# Reshaping a nanobody against an MmpS family protein

The target was an MmpS family transport accessory protein from Sphingobacterium, possibly a single domain of it. The site was a surface of β-strands and adjoining loops.

Target sequence: MKNLRNLSLILLSLTFTLSSCSKDDEPTPGSETKEVQYKIIGSTGVNISTIVYYDGDTPVSKTGNFGSEWTSEAKISTKTPMISANGMGPNDNSTLKAQIIVDGKVVKESAASTGKILQTNVSLF

Starting nanobody: QVQLVESGGGLVQAGGSLRLSCAASGSNANVFIMGWYRQAPGKQRELVAAIDVVENTKYADSVKGRFTLSRDNAKNTVYLQMNSLKPEDTAVYYCNVLGFGEYWGQGTQVTVSS

Backbone model:
């Protein structure tokens, strides 16, 4: 039985603007490439250990001890703005969420995941 | 797809030790959080221990000081050393791996007799 948690892998592998077959699907200049900043936000005591996002066409994977908050470089150019992160929290009320920021404004934010073992993802495409 | 191979379960007397292993394999078997859950008859499945890629660990209160979780990142394998086993540790132990998806092992029985 498939688990809803597998959804983040499907989102990372999908380029499904192709499922739209209308004339209005022709990309416009500049609307396909976005300049974004990513942020991962955990509640107190959460440690973020894995972060995966796209920079251009290149998936970037970071591992380490990032603490409860992590922010990317200020401007990342990509046609695939998406990020996933994993962490562990001290209790069942711990949370983790992700944001995509454009021009200094949060334009998309994931629903907070909750628990001791945490995963979050968000995309803007 | 990630495949999980569990081993090390069995029957042991109270006070004894067992070591469980879970190896994750498959294309792109980069795994981020690995660990063990257990389920005793009539009870809900509970987290036993988890470890992330940089070896931070989390343990259930009931096993702290008795169980030790470690991982070998080169082999994508997690080990649960279970010492000072008690009858209440009797359960099916399930390997759990969180990578790009979530994967579960088939379970291995641990039985602790008094």
């Amino acid at each position: 039985m498939k688990n809803l948690r597998n959804l983040s892998l499907i989102l990372l592998s999908l380029t499904f603007t192709l499922s739209s077959c209308s004339k209005d699907d022709e990309p416009t200049p500049g609307s396909e490439t976005k300049e974004v900043q990513y942020k991962i936000i955990g509640s107190t005591g959460v440690n973020i250990s894995t972060i995966v996002y796209y920079d251009g066409d290149t998936p970037v994977s970071k591992t380490g001890n990032f603490g409860s908050e992590w922010t990317s470089e200020a401007k990342i150019s990509t046609k695939t703005p998406m990020i996933s992160a994993n962490g562990m929290g001290p209790n069942d009320n711990s949370t983790l969420k992700a944001q995509i920021i454009v021009d200094g404004k949060v334009v998309k934010e994931s629903a907070a995941s909750t628990g001791k073992i945490l995963q979050t993802n968000v995309s803007l495409f | 797809q990630v495949q999980l191979v569990e081993s090390g379960g069995g029957l042991v007397q109270a006070g004894g030790s067992l070591r469980l292993s879970c190896a994750a394999s498959g294309s792109n078997a980069n795994v981020f959080i690995m660990g063990w859950y257990r389920q005793a008859p009539g009870k809900q499945r509970e987290l036993v221990a988890a470890i992330d890629v940089v070896e931070n660990t989390k343990y259930a209160d009931s096993v702290k000081g008795r169980f030790t979780l470690s991982r070998d990142n080169a082999k994508n394998t997690v080990y649960l050393q279970m010492n000072s086993l008690k009858p209440e540790d009797t359960a099916v132990y399930y390997c759990n791996v969180l990578g790009f998806g979530e994967y579960w092992g088939q379970g291995t029985q641990v039985t602790v007799s008094s």

All structures and binding outcomes here were computational estimates, and none was measured. Residues are numbered sequentially along each chain, not by an antibody scheme. Every replacement was made in the nanobody, and each mutant was compared with the parent, the best design up to that point.

## 1. N30R + N56S

Asn30 in CDR1 had no steady contact, while Asn56 in CDR2 hydrogen-bonded to the target's Asn65. The mutant ranked lower and was dropped. It had no reliable pose, and the effects of the two replacements could not be separated.

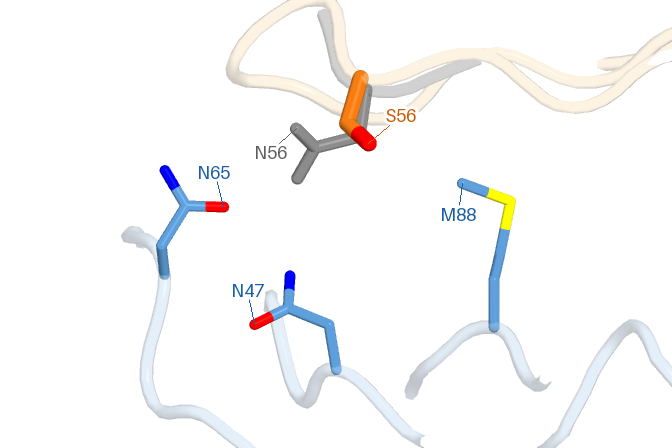
N56S laid onto the parent's pose near target Asn47, Asn65 and Met88, with the old side chain gray, the new one orange and the target blue. Only one of the repeated predictions is pictured each time, with dashes for its possible hydrogen bonds; the text follows the consensus of the predictions, so the two can differ.

## 2. A50L

Ala50 in CDR2 lay against the target's Ile117. With leucine there, the nanobody was predicted to bind worse. No convincing complex emerged, perhaps because the larger side chain lacked room.

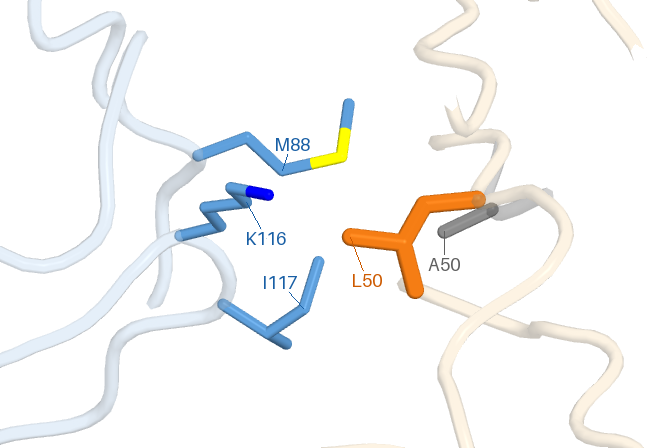
A50L laid onto the parent's pose beside target Met88, Lys116 and Ile117.

## 3. I33Y + V53P

Ile33 in CDR1 touched the target's Ile117, and Val53 in CDR2 touched its Thr63. The mutant came out far behind in the prediction. It could not be placed confidently; tyrosine's bulk or proline's constraint on the backbone could have been responsible.

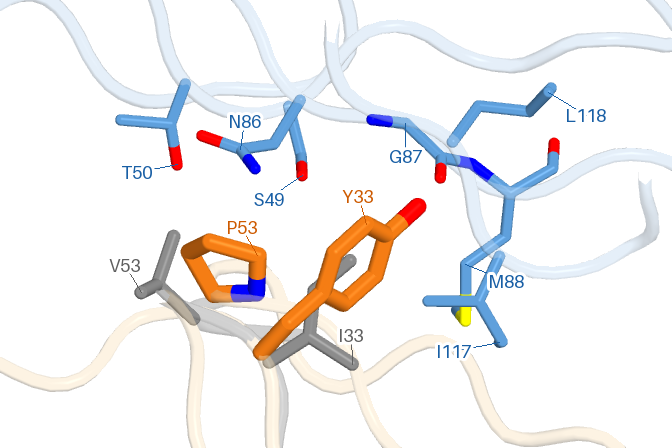
I33Y + V53P laid onto the parent's pose near target Ser49, Thr50, Met88 and Ile117.

## 4. E102A

Glu102 in CDR3 formed a salt bridge with the target's Arg5. By the model, the alanine mutant was much less likely to bind. Its pose was uncertain, suggesting that the charge pair had helped hold the starting arrangement.

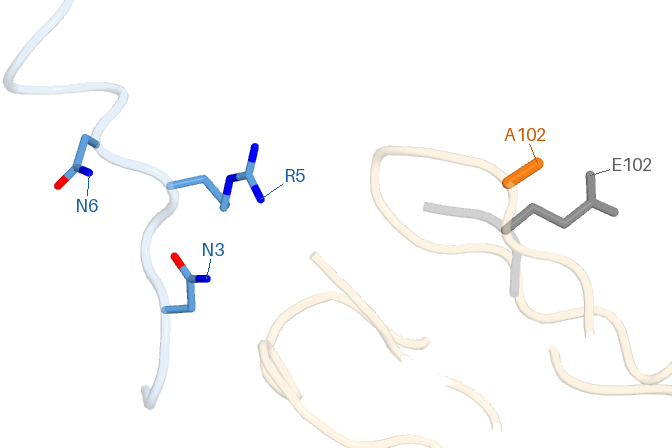
E102A with target Asn3, Arg5 and Asn6.

## 5. V31K + K58L

Val31 in CDR1 had no consistent partner, and Lys58 in CDR2 rested on the target's Met88. This mutant ranked higher and became the parent.

In a shifted pose, Lys31 made a backbone hydrogen bond to the target's Thr50 and lay against its Ser61. Leu58 met the target's Lys116, and Val53 reached its Ser49. The new CDR1 contacts may have helped, as may removing a positive charge near a target lysine.

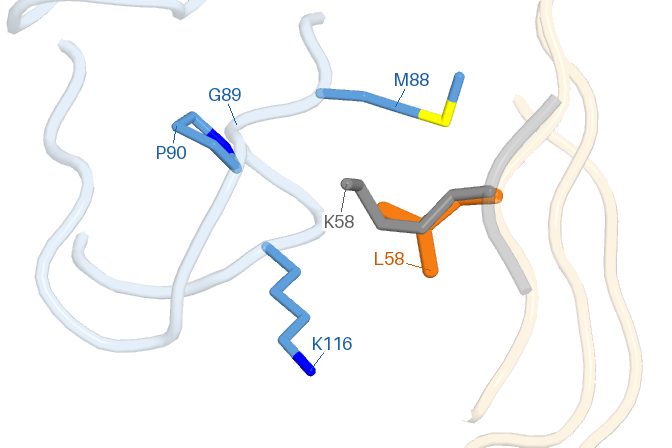
K58L with target Met88, Gly89, Pro90 and Lys116.

## 6. F32Y + V54Y

Phe32 in CDR1 grazed the target's Asn86, and Val54 in CDR2 sat against its Gly64. The double mutant was far inferior by the score. It docked differently, with Tyr32 on the target's Gln119 and Tyr54 just brushing its Ala111. Either enlargement might have disrupted the earlier fit.

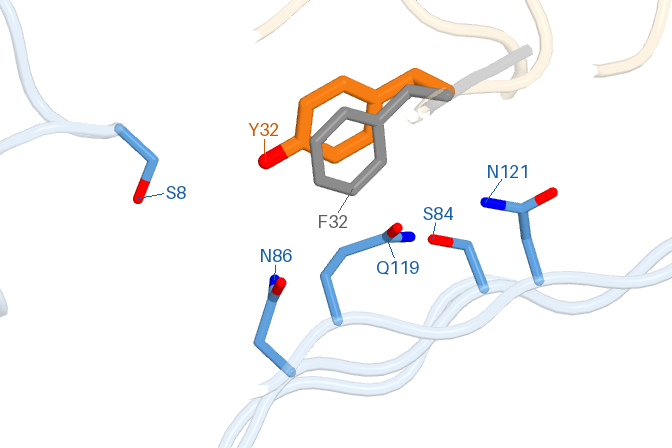
F32Y, with the parent laid onto the new pose, near target Ser84, Asn86, Gln119 and Asn121.

## 7. K31T + N56T

Lys31 engaged the target's Thr50 and Ser61, while Asn56 hydrogen-bonded to its Asn65. Predicted binding worsened, so the parent stayed. Thr31 had no steady contact, Thr56 only skimmed the target's Met88, and Val53 left its Ser49. Lost CDR1 anchoring was a plausible cause, though not an isolated one.

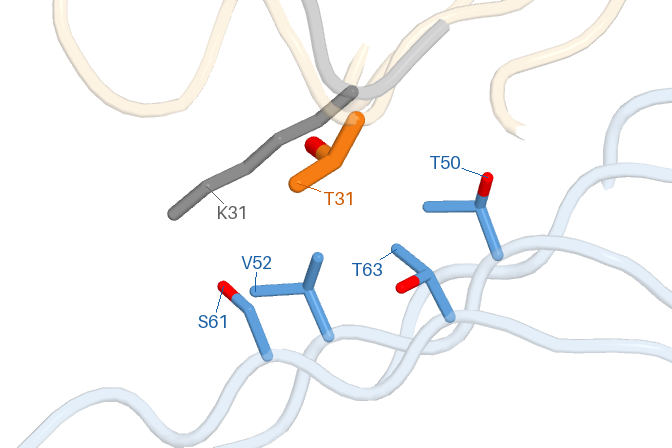
K31T with target Thr50, Val52, Ser61 and Thr63.

## 8. N28F + L98N

Asn28 in CDR1 made no lasting contact, and Leu98 in CDR3 leaned on the target's Ile117. The mutant came out ahead in the prediction, and both replacements were carried forward.

As the pose shifted, Phe28 lightly touched the target's Val52, Pro59 and Ser61. Asn98 stayed against the target's Ile117 and added a backbone hydrogen bond to its Asn86, while Phe100 reached its Ala85. Extra nonpolar cover, the new bond or both could have contributed.

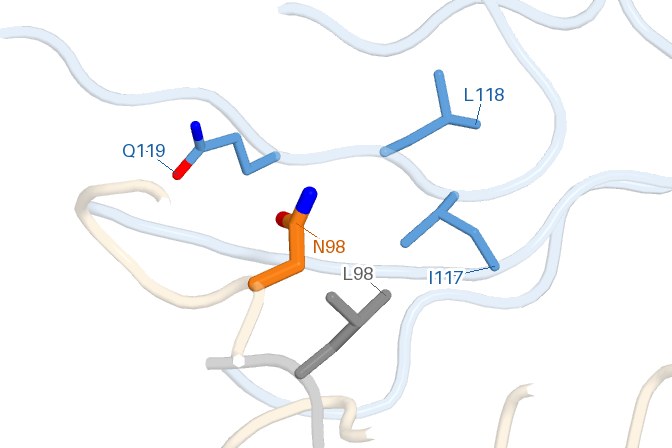
L98N with target Ile117, Leu118 and Gln119.

## 9. N56S

Asn56 still hydrogen-bonded to the target's Asn65. The serine mutant was predicted to bind better and became the parent.

Ser56 itself merely grazed the target's Met88, but the nanobody moved. Phe28 settled on the target's Ser61 and Phe32 on its Thr50 and Val52, while Asn98 left its Ile117 and Phe100 its Ala85. Giving up a hydrogen bond apparently allowed better CDR1 packing. Mutant 1 had also carried N56S, but with N30R and in a different background.

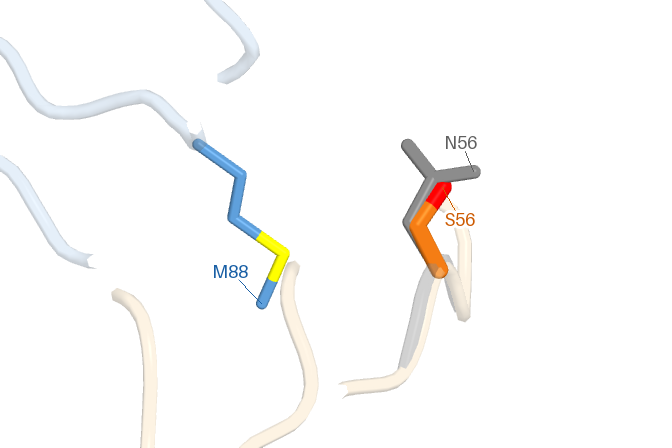
N56S, with the parent laid onto the new pose, beside target Met88.

## 10. I51V + N98S

Ile51 in CDR2 lightly touched the target's Met88, and Asn98 now rested on its Gln119. Shortening both gave a mutant that ranked far lower.

Val51 had no steady contact, and Ser98 made only glancing ones. Lys31 and Phe100 gained contacts in the shifted pose, but Phe28 lost the target's Val52, Pro59 and Ser61. The damage may thus have spread beyond the replaced positions.

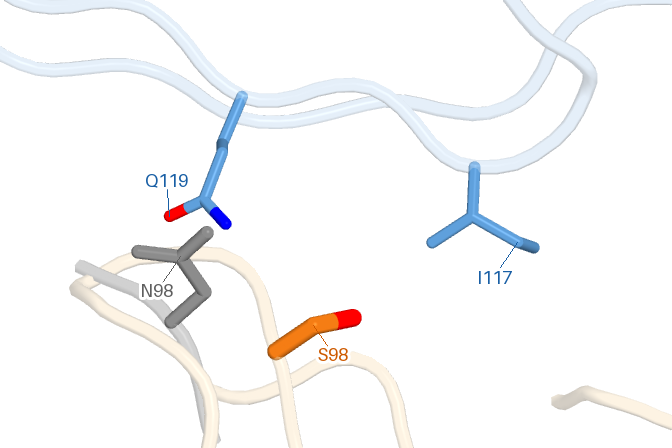
N98S with target Ile117 and Gln119.

## 11. V53S + E102Q

Val53 lay against the target's Ser49 and Thr63, whereas Glu102 no longer had a stable partner. The model judged this mutant less likely to bind.

Ser53 kept the target's Thr63 and hydrogen-bonded to its Thr50 and the backbone of its Ser49. Asn98 gained a backbone bond to the target's Asn86, and Gln102 remained unengaged. The contacts did not explain the decline, although new hydrogen bonds need not repay the cost of displacing water.

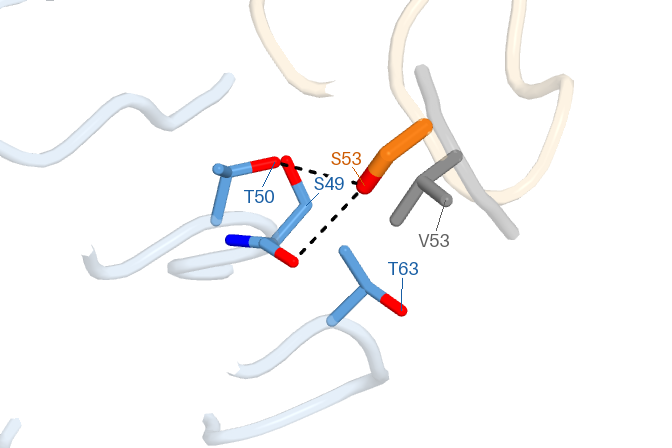
V53S with target Ser49, Thr50 and Thr63.

## 12. L58I

Leu58 touched the target's Lys116 and Ile117. Its isomer ranked about level, and leucine was retained. Ile58 contacted the target's Met88 and Lys116, suggesting that either aliphatic shape suited this spot.

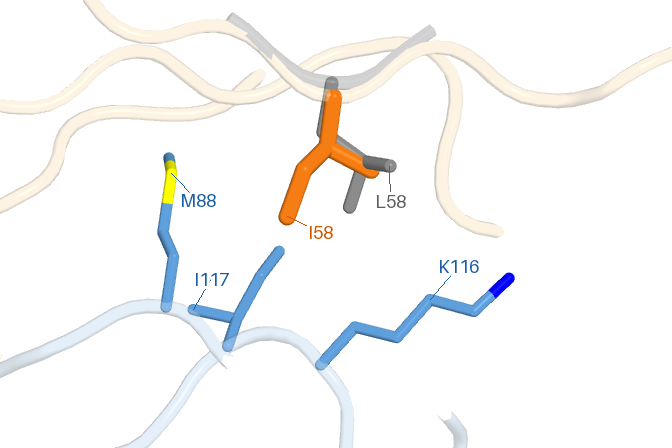
L58I with target Met88, Lys116 and Ile117.

## 13. L58K + N98L

These replacements restored two starting residues, removing Leu58 from the target's Lys116 and Ile117 and Asn98 from its Gln119. The mutant was predicted to bind far worse. No dependable pose was found. Repulsion from the target's Lys116 or loss of the polar group at nanobody position 98 could have mattered.

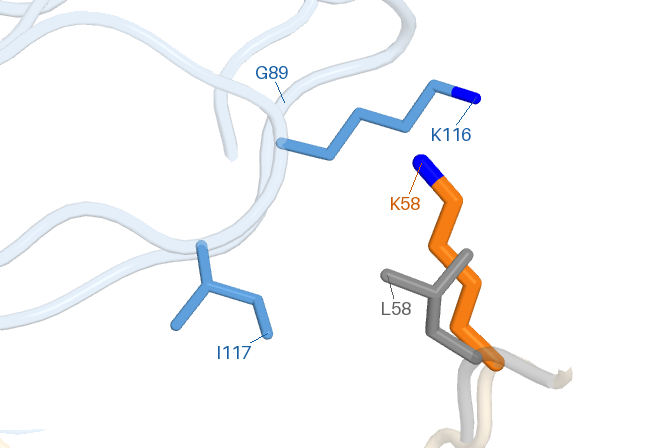
L58K laid onto the parent's pose near target Gly89, Lys116 and Ile117.

## 14. I33T

Ile33 covered the target's Asn86, Gly87, Met88 and Ile117. The threonine mutant was comparable by the score and was not adopted. In a shifted pose, Thr33 hydrogen-bonded to the target's Asn86, including through backbone, and Asp52 left its Ser49. Polar bonding seemed to offset the lost packing.

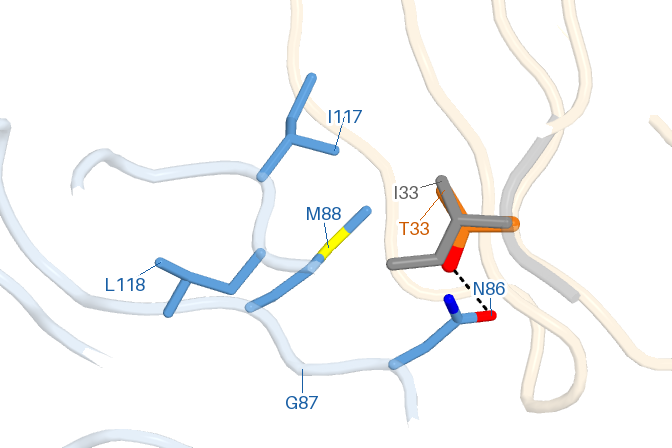
I33T with target Asn86, Gly87, Met88 and Ile117.

## 15. F100A

Phe100 in CDR3 spread across the target's Val52, Met82, Ile83 and Ser84. Removing its ring left the mutant far behind in the prediction.

The pose shifted, and Ala100 and Asn98 made backbone hydrogen bonds to the target's Ser84 and Asn86, respectively. However, Phe32 lost the target's Ser84 and Gly99 its Asn121. The ring had probably anchored CDR3 on this largely hydrophobic patch.

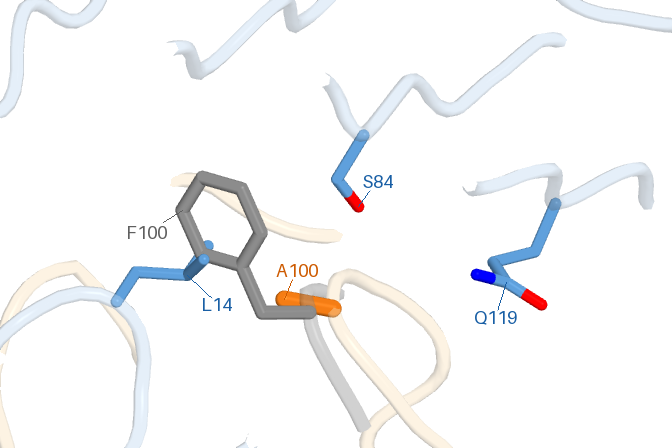
F100A, with the parent laid onto the new pose, near target Leu14, Ser84 and Gln119.

## 16. G99L

Gly99 in CDR3 made backbone hydrogen bonds to the target's Gln119 and Asn121. The leucine mutant ranked much lower.

Leu99 lay across the target's Thr50, Ser84, Ala85 and Asn86. With the accompanying shift, Phe32 lost the target's Thr50 and Val52, and Phe28 its Ser61. The bulky side chain appeared to compete for the surface that Phe32 had occupied.

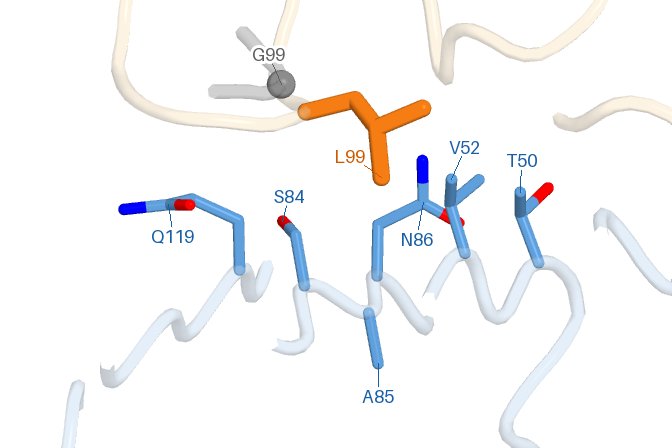
G99L with target Thr50, Val52, Ser84, Ala85, Asn86 and Gln119.

## 17. K31Y

Lys31 made a backbone hydrogen bond to the target's Thr50 and lay along its Ser61 and Thr63. By the model, tyrosine made binding far less likely.

Tyr31 touched the target's Thr50 and hydrogen-bonded to its Ser61, but the pose moved. Phe28 lost the target's Val52 and Ser61, and Phe32 its Thr50. A rigid ring probably fitted less well here than lysine's long, flexible chain.

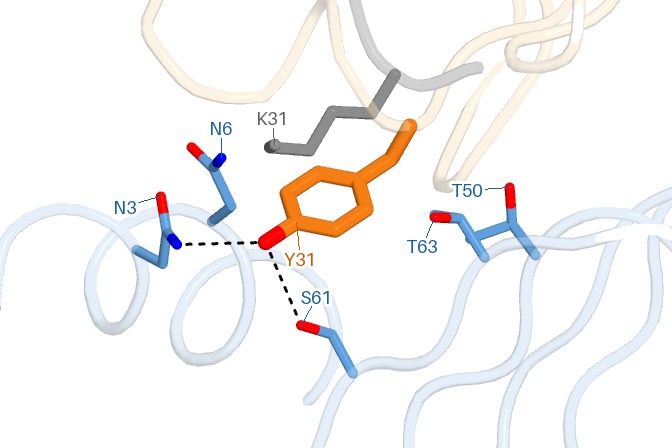
K31Y, with the parent laid onto the new pose, near target Thr50, Ser61 and Thr63.

## 18. F28I + G99A

Phe28 covered the target's Val52, Pro59 and Ser61, while Gly99 bonded to its Gln119 and Asn121. Predicted binding was essentially unchanged, and the parent stood.

Ile28 only brushed the target's Val52. Ala99 kept the backbone bonds and added one to the target's Ser84. A methyl group seemed to fit where leucine had not, though a gain at one position could have masked a loss at the other.

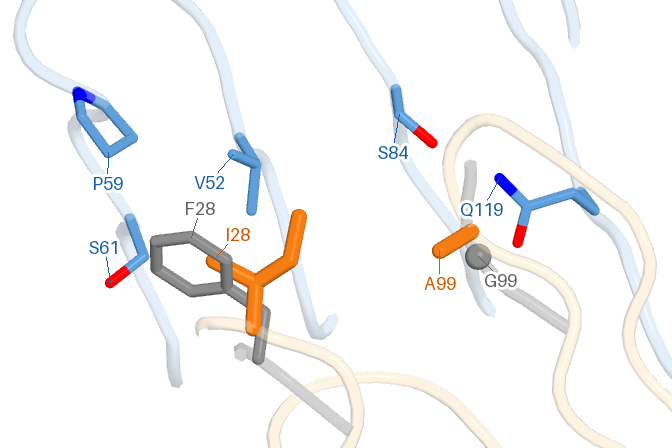
F28I + G99A with target Val52, Pro59, Ser61, Ser84 and Gln119.

## 19. F32H

Phe32 lay on the target's Thr50, Val52, Ser84 and Asn86. The histidine mutant was markedly inferior by the score.

His32 kept only a faint contact with the target's Asn86. The shifted pose brought some new contacts elsewhere but pulled Phe28 off the target's Val52, Pro59 and Ser61. A smaller, more polar ring was probably a poor cover for the nonpolar atoms there.

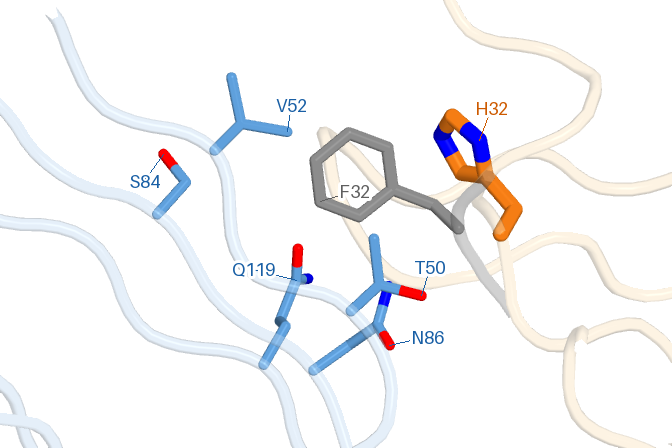
F32H with target Thr50, Val52, Ser84, Asn86 and Gln119.

## What this target wants from a binder

The best design was mutant 9, carrying N28F + V31K + N56S + K58L + L98N. It ranked far above the starting nanobody, and its predicted interface was confident.

Final nanobody: QVQLVESGGGLVQAGGSLRLSCAASGSFANKFIMGWYRQAPGKQRELVAAIDVVESTLYADSVKGRFTLSRDNAKNTVYLQMNSLKPEDTAVYYCNVNGFGEYWGQGTQVTVSS

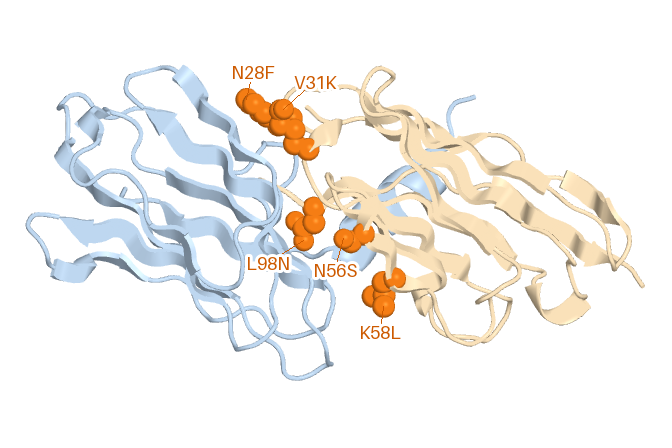
The final complex, with the target pale blue, the nanobody pale orange and side chains that differ from the start as orange spheres.

The predictions favored nonpolar rings around the target's Val52. The nanobody's Phe32 and Phe100 had the clearest support, while Phe28 extended the cover to the target's Pro59 and Ser61 but could be exchanged for isoleucine alongside G99A. They also favored flexible Lys31 beside the target's Thr50, Ser61 and Thr63, and glycine or alanine at nanobody position 99, with backbone bonds to the target's Gln119 and Asn121.

Around the target's Met88, Lys116 and Ile117, the models preferred small Ala50 and accepted isoleucine or threonine at nanobody position 33 and leucine or isoleucine at 58. Serine beat asparagine at 56 when tested alone. Val53 and Asn98 were worth keeping, although their evidence came only from paired replacements.

The predictions argued against leucine at nanobody positions 50 and 99, tyrosine at 31, histidine at 32 and alanine at 100. Extra hydrogen bonds were no guarantee of a higher rank, particularly when the phenylalanines lost their packing.